The starting design is a 71-residue minibinder that rests its helices against a phage-related protein from Methanobrevibacter and pairs its tail with one of that target's strands.

Target sequence: MLPVFIPNLPDCEYQYGEKPLTADQIIQFARDYEEWLIVDLEHEFLYTGQVIGTVIKSHVNTEPVTVKFIDSTPREYPTGTWFVTLKITNQDVIQGIHNEHYTGGSATTIEREDTDKLRKILNVPITSTTKSKIKRIPISEIKNPVVITISIVHSPCVPLANFVV

Starting binder: SKSNLIVTPDTFRELMRLYRDGQKDEAEALMDEILNTDADPAEVLADFSDDDIALVFDIFFDKMEGSIRHH

Predicted complex (target, then binder):
């Protein structure tokens, strides 16, 4: 199980003036994600077309919950925390989680007005999108974001967005 | 507003030519115009090679670069 967003919690972007997410914004992200349900590695889906798992469950808690990190350390998560349960199918990623190389997750968002354009392109059969390295460029601020992927990552931007049991 | 562009396989060949020639801004503008039409890229690209389809995806993702955020 993986907490993706935690309400009112400063993340790694806080020092650049980003406001923490509210519970209402997180609920909207979880609703939007129901139309995508993409699980990728290190935000690479939009460059490689590769998925590494499936979503078993997605929910935003309605009461505070205490869960444990993999190391048995207990953590309390407030009401409005978005949790996902993933089935990872890529064996190298499973091994990386087991070895504690991948510690948690992070969301990928796009502008809402671009979602229809993305769907049009994704309807093209993706059997040949394994083109070699595509340069990743820094993301600009998105005005009306939609969550399309949840990525397994080495270092989540959101504090406490680590695997829990 | 909607584009009046008629999208054919040759439209995508021009897209790829612009990009290969280093005219990235023009390629991205044409891609945006294509995507603002009712054309179905899956139908238009049906007979394209795997390498050509990969290039079309590269152009699309370059266009989308300012619309992506990692959290």

The binder's F57 and F60 cover a hydrophobic patch around target I121, while tail residues 67, 69 and 71 make backbone hydrogen bonds to target E111, T109 and A107. All structures and outcomes here come from computed predictions, not measurements. Each trial alters the best design so far, and only improvements carry forward.

## Trial 1: P41L

The binder's P41, in helix 3, lies against target K120. Does predicted binding rise after P41L? Yes, it rises, and L41 is kept. Leucine holds the same contact, and binder A39 gains a backbone hydrogen bond to K120, perhaps because removing proline lets the preceding loop settle.

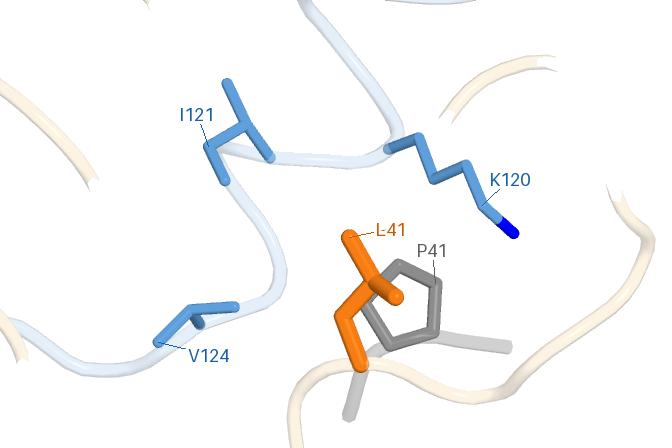
P41L beside target K120, I121 and V124, with the old side chain gray, the new one orange and target residues blue. Only one of the repeated predictions is pictured each time, with dashes for its possible hydrogen bonds; only those that persist from model to model count as bonds in the text.

## Trial 2: A39W, D58T, H71L

Binder A39 bonds to target K120, D58 grazes target K131, and H71 sits on target F5, A107 and T109. Say we make these three substitutions: gain, loss or no real change? A large predicted loss. No reliable binding arrangement emerges, so contacts cannot identify the cause.

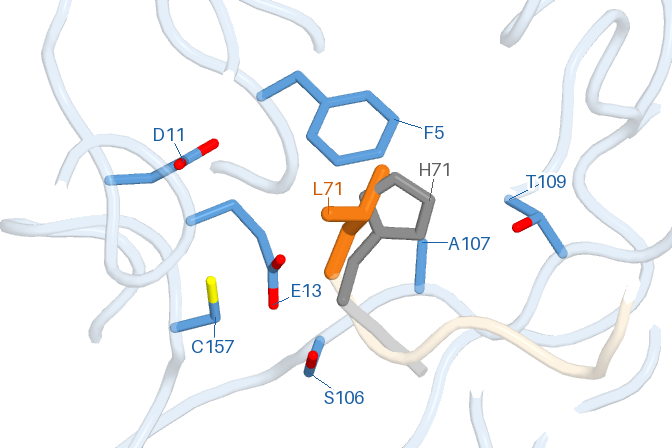
H71L near target F5, A107 and T109.

## Trial 3: A54S, I68W, H71Y

Binder A54 skims target T130, I68 meets target L46, I110 and I137, and H71 touches target F5. Is it true that these substitutions would impair recognition? True, and severely, in the prediction. Y71 adds a hydrogen bond to target D11, but W68 trades target I137 for T108. Tryptophan may be too bulky, though its effect is not isolated.

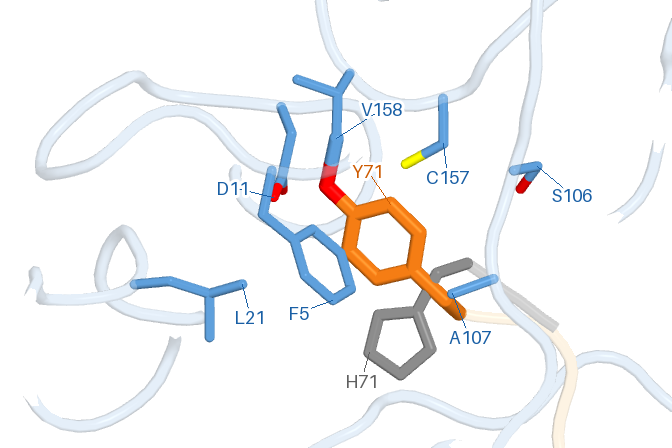
H71Y among target F5, D11, L21 and C157.

## Trial 4: Y19D, T37W

Binder Y19 has no lasting target contact, while T37 bonds through its backbone to target K120. Is this variant predicted to bind less well? Yes, far less well, with no dependable placement. Either substitution might disturb the binder's own fold.

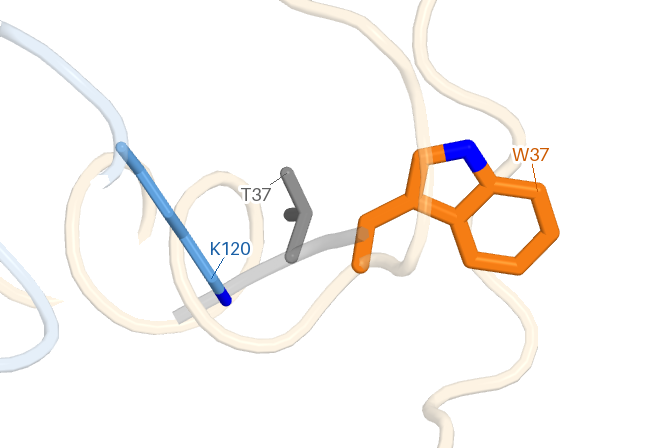
T37W beside target K120.

## Trial 5: A54G, D62V, R69D

Binder A54 and D62 make little or no contact, but R69 pairs with target T109 and forms a salt bridge with target E18. Is this variant an improvement? No, it is a large predicted step backward. The binder shifts, losing strand pairing at 67 and 69. Aspartate is plausibly repelled by target E13 and E18, and glycine may loosen helix 4.

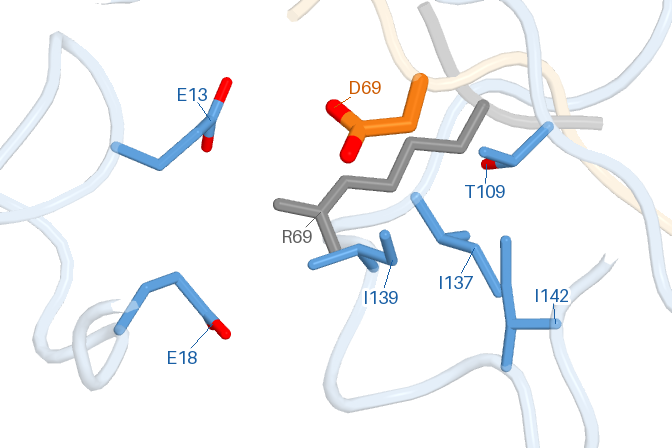
R69D near target E13, E18 and T109.

## Trial 6: D58P, E65M

Binder D58 brushes target K131 and S132, and E65 brushes target K135 and I137. Does predicted binding rise after these substitutions? No, it falls steeply, leaving the binder's position uncertain. Proline inside helix 4 is a likely cause, since it interrupts helical hydrogen bonding.

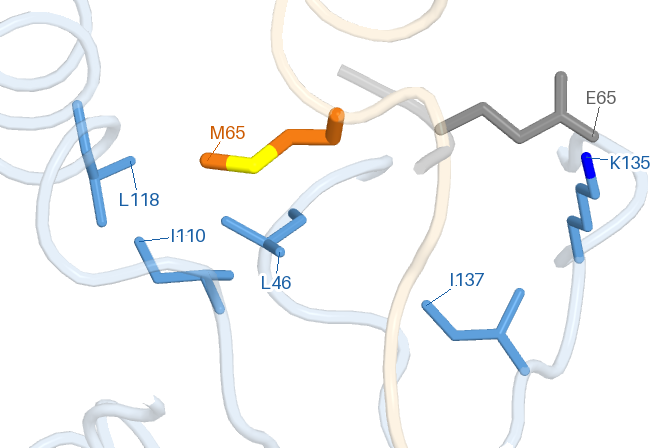
E65M with target L46, K135 and I137.

## Trial 7: S67Y

Binder S67 pairs with the backbone of target E111 and hydrogen-bonds to target D114. Suppose we put tyrosine here: gain, loss or neither? A predicted loss. Both bonds disappear, suggesting that this spot needs a small polar side chain that lets the backbones approach.

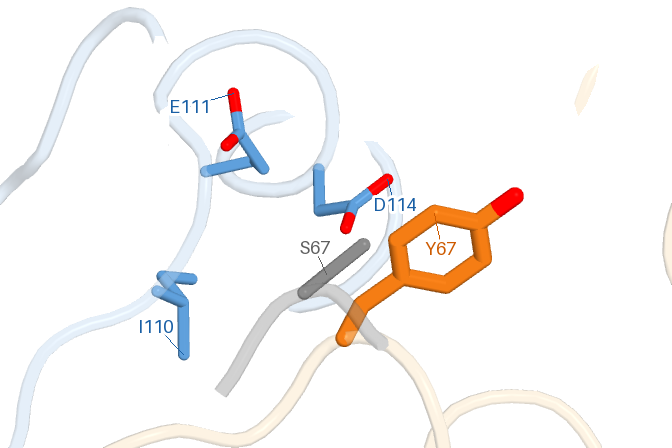
S67Y beside target I110, E111 and D114.

## Trial 8: D38A, D58S, E65V

These three acidic binder residues lightly touch target K120, K131 and K135, respectively. Would replacing them impair recognition? Yes, predicted recognition suffers greatly, and no convincing complex forms. Removing three negative charges may weaken attraction to this lysine-rich surface.

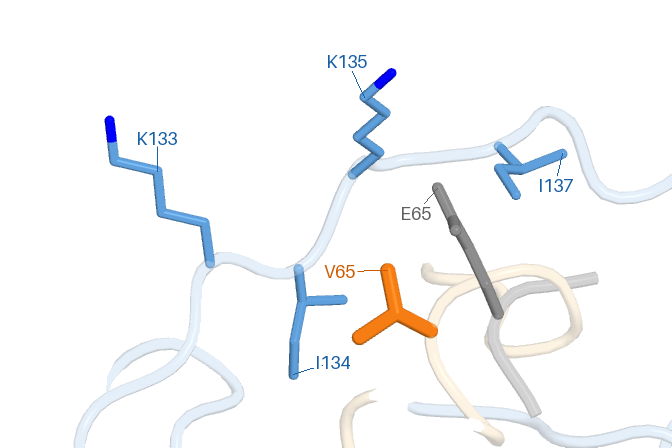
E65V near target K133, K135 and I137.

## Trial 9: D58I, F60H

Binder D58 lies at the edge of the interface, whereas F60 presses against target K117, L118 and I121. Does this variant bind less well? Yes, far less well by prediction, with no trustworthy placement. Polar histidine probably suits that greasy patch poorly, although D58I may contribute.

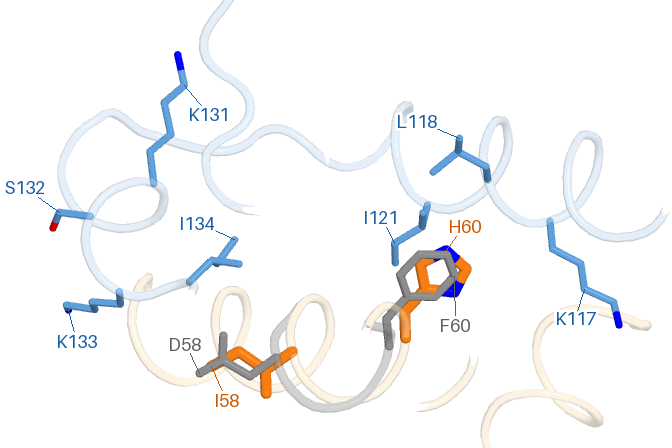
F60H and D58I with target K117, L118, I121 and K131.

## Trial 10: Y19W, D62N

Neither Y19 nor D62 of the binder steadily touches the target. Is this pair of substitutions an improvement? No, predicted binding is on par, and neither is kept. Both new residues also stay off the target, which may explain the tolerance.

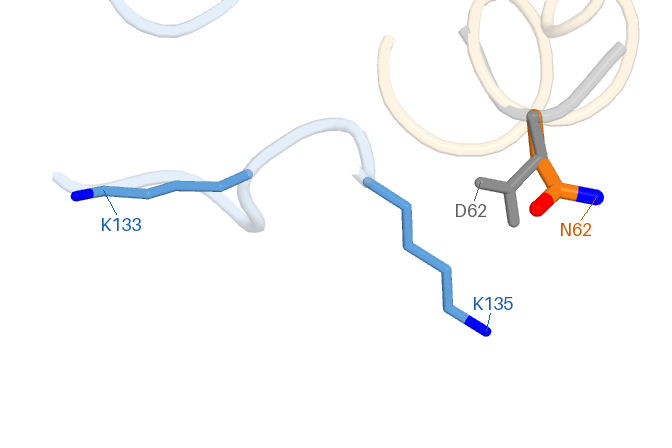
D62N with target K133 and K135.

## Trial 11: F57R, H71Q

Binder F57 covers target I121, V124 and I126, and H71 rests on target F5. Does predicted binding rise when both rings are replaced? No, it drops sharply, and the binder finds no reliable seat. Placing a charge against hydrophobic residues is probably costly, though glutamine may share the blame.

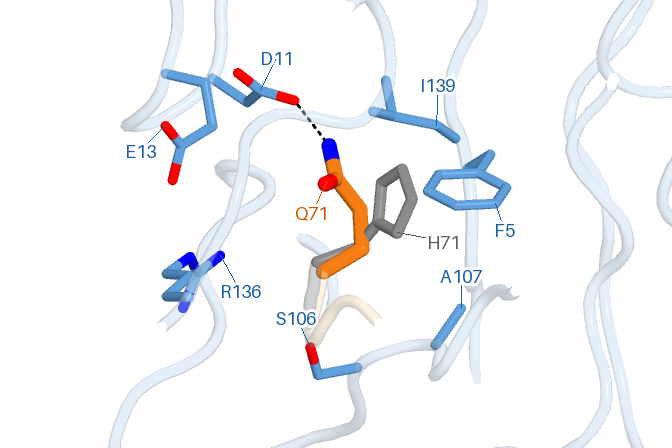
H71Q near target F5, S106 and A107.

## Trial 12: F61L, H71F

Binder F61 contacts target L46 and Y47, while H71 touches target F5 and hydrogen-bonds to target T109. Say we make both substitutions: gain, loss or no real change? A predicted gain, and both carry forward. L61 retains its partners. F71 gives up the T109 hydrogen bond but keeps its backbone bonds and reaches target L21. A nonpolar ring may suit this pocket better, but the credit cannot be divided.

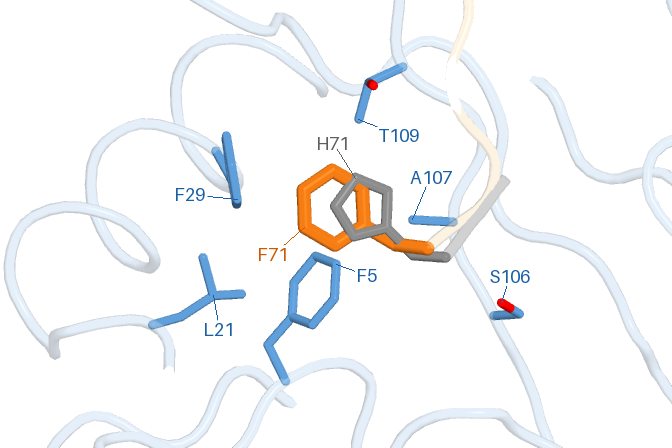
H71F among target F5, L21, F29 and A107.

## Trial 13: I53K, A54P

Binder I53 grazes target V124 and P125, and A54 now leans on target T130. Is it true that these substitutions would impair recognition? True, the predicted damage is large. P54 meets target T127 instead, and binder L61 loses target L46. Proline may distort helix 4, while lysine brings charge to a nonpolar site.

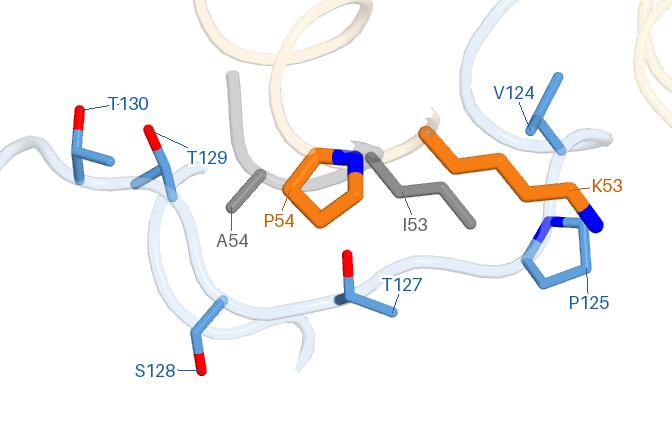
I53K and A54P near target V124, P125, T127 and T130.

## Trial 14: T37S, R69Q, H70Q

Binder T37 bonds to target K120, R69 forms its salt bridge with target E18, and H70 touches target H43 and I137. Does this variant bind less well? No, it is predicted to bind better, and all three substitutions are kept. S37 preserves the backbone bond. Q69 loses the bridge but hydrogen-bonds to target E13 and T109, and Q70 adds a backbone bond to target R136. This polar network may explain the gain, though no substitution is tested alone.

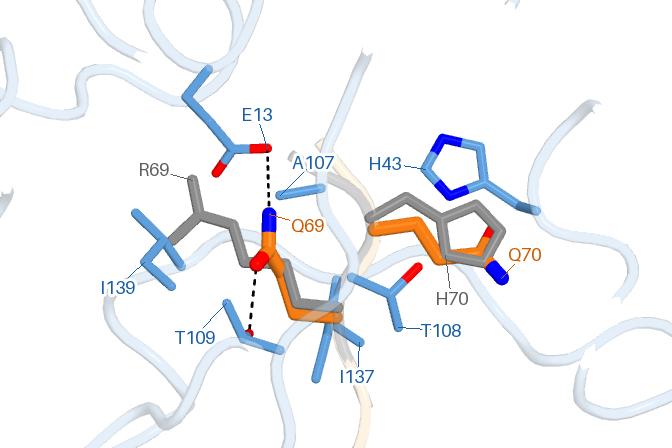
R69Q and H70Q with target E13, H43, T108 and T109.

## Trial 15: N36I, A39V

Binder N36 skims target K117, and the backbone of A39 bonds to target K120. Is this variant an improvement on the best design so far? No, it is a predicted step backward. V39 loses that bond, possibly because branched side chains constrain the turn out of helix 2.

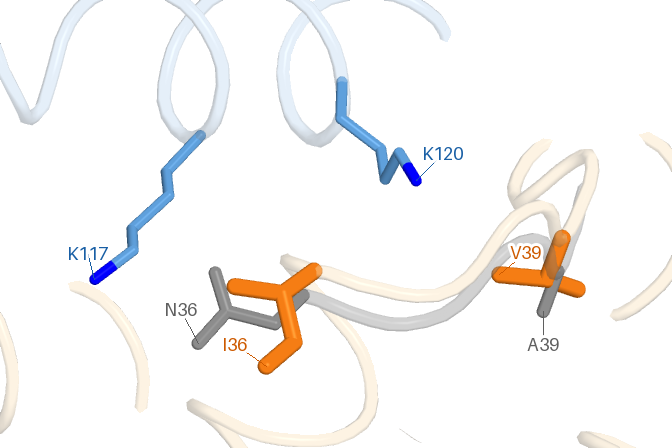
N36I and A39V beside target K117 and K120.

## Trial 16: F57R, Q69R

Binder F57 lies across target I121, V124, P125 and I126, while Q69 bonds to target E13 and T109. Does predicted binding rise with arginine at both? No, it falls a long way. R69 forms a salt bridge with E13, but R57, despite bonding to the backbone of target L46, retains only I126 from its patch. Since earlier designs accommodate R69, position 57 is the likelier cause.

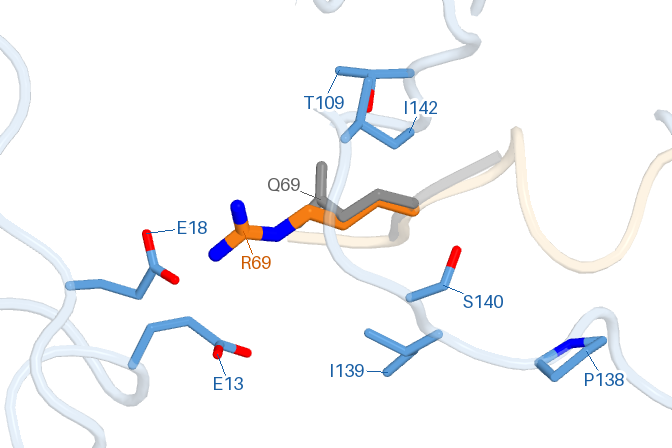
Q69R near target E13, T109, I139 and I142.

## Trial 17: A54I

Binder A54 now only brushes target T127 and T129. Suppose we enlarge it to isoleucine: gain, loss or neither? No real change is predicted, so alanine stays. I54 settles against T129, but binder D50 loses target T127, perhaps offsetting the benefit.

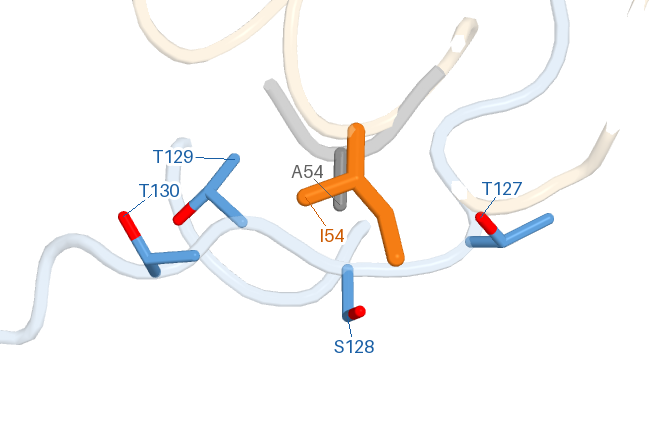
A54I beside target T127, T129 and T130.

## Trial 18: F71S

Binder F71 fills a pocket that includes target F5, L21, A107, I139 and C157. Would serine here impair recognition? Yes, predicted recognition is far poorer. The binder shifts, and S71 bonds to target S155 and P156 instead, suggesting that the ring anchors the tail.

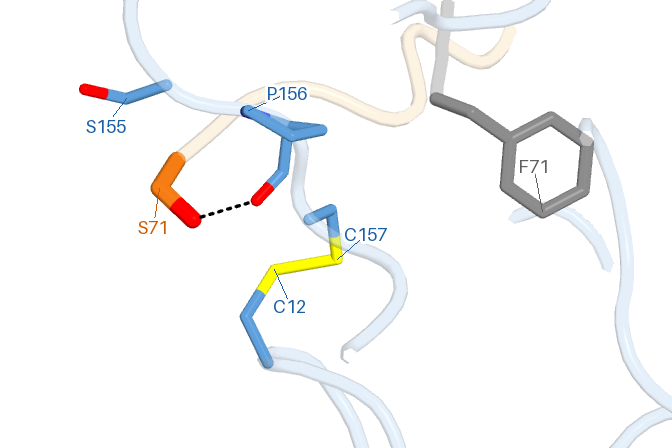
F71S near target S155, P156 and C157, with the old binder laid onto the new pose.

## What this target wants

The best design overall comes from trial 14. It carries T37S, P41L, F61L, R69Q, H70Q and H71F, and is predicted to bind far better than the start, with a confidently modelled interface.

Final binder: SKSNLIVTPDTFRELMRLYRDGQKDEAEALMDEILNSDADLAEVLADFSDDDIALVFDIFLDKMEGSIQQF

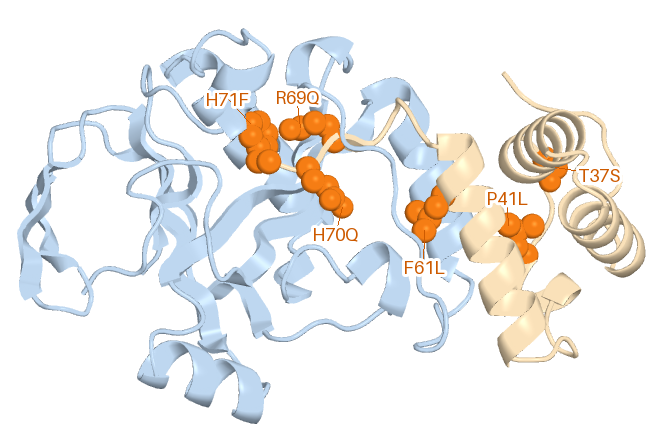
The final complex, with the target pale blue, the binder pale orange and the substituted side chains as orange spheres.

The predictions favor two hydrophobic anchors on the binder: F57 and F60, supported by L41, around target I121, and F71 in the pocket by target F5 and L21. Of these phenylalanines, only F71 is tested by a lone substitution. Between the anchors, they favor a tail that keeps its strand pairing, with a small hydrogen-bonding residue at 67, isoleucine at 68 and neutral polar glutamines at 69 and 70.

They disfavor bulk at binder position 67 and a small polar residue at 71. On the less direct evidence of combined substitutions, they also disfavor arginine at 57, histidine at 60, aspartate at 69, proline within helix 4, larger side chains in the loop beside target K120, and removing the acidic residues that face the target's lysines.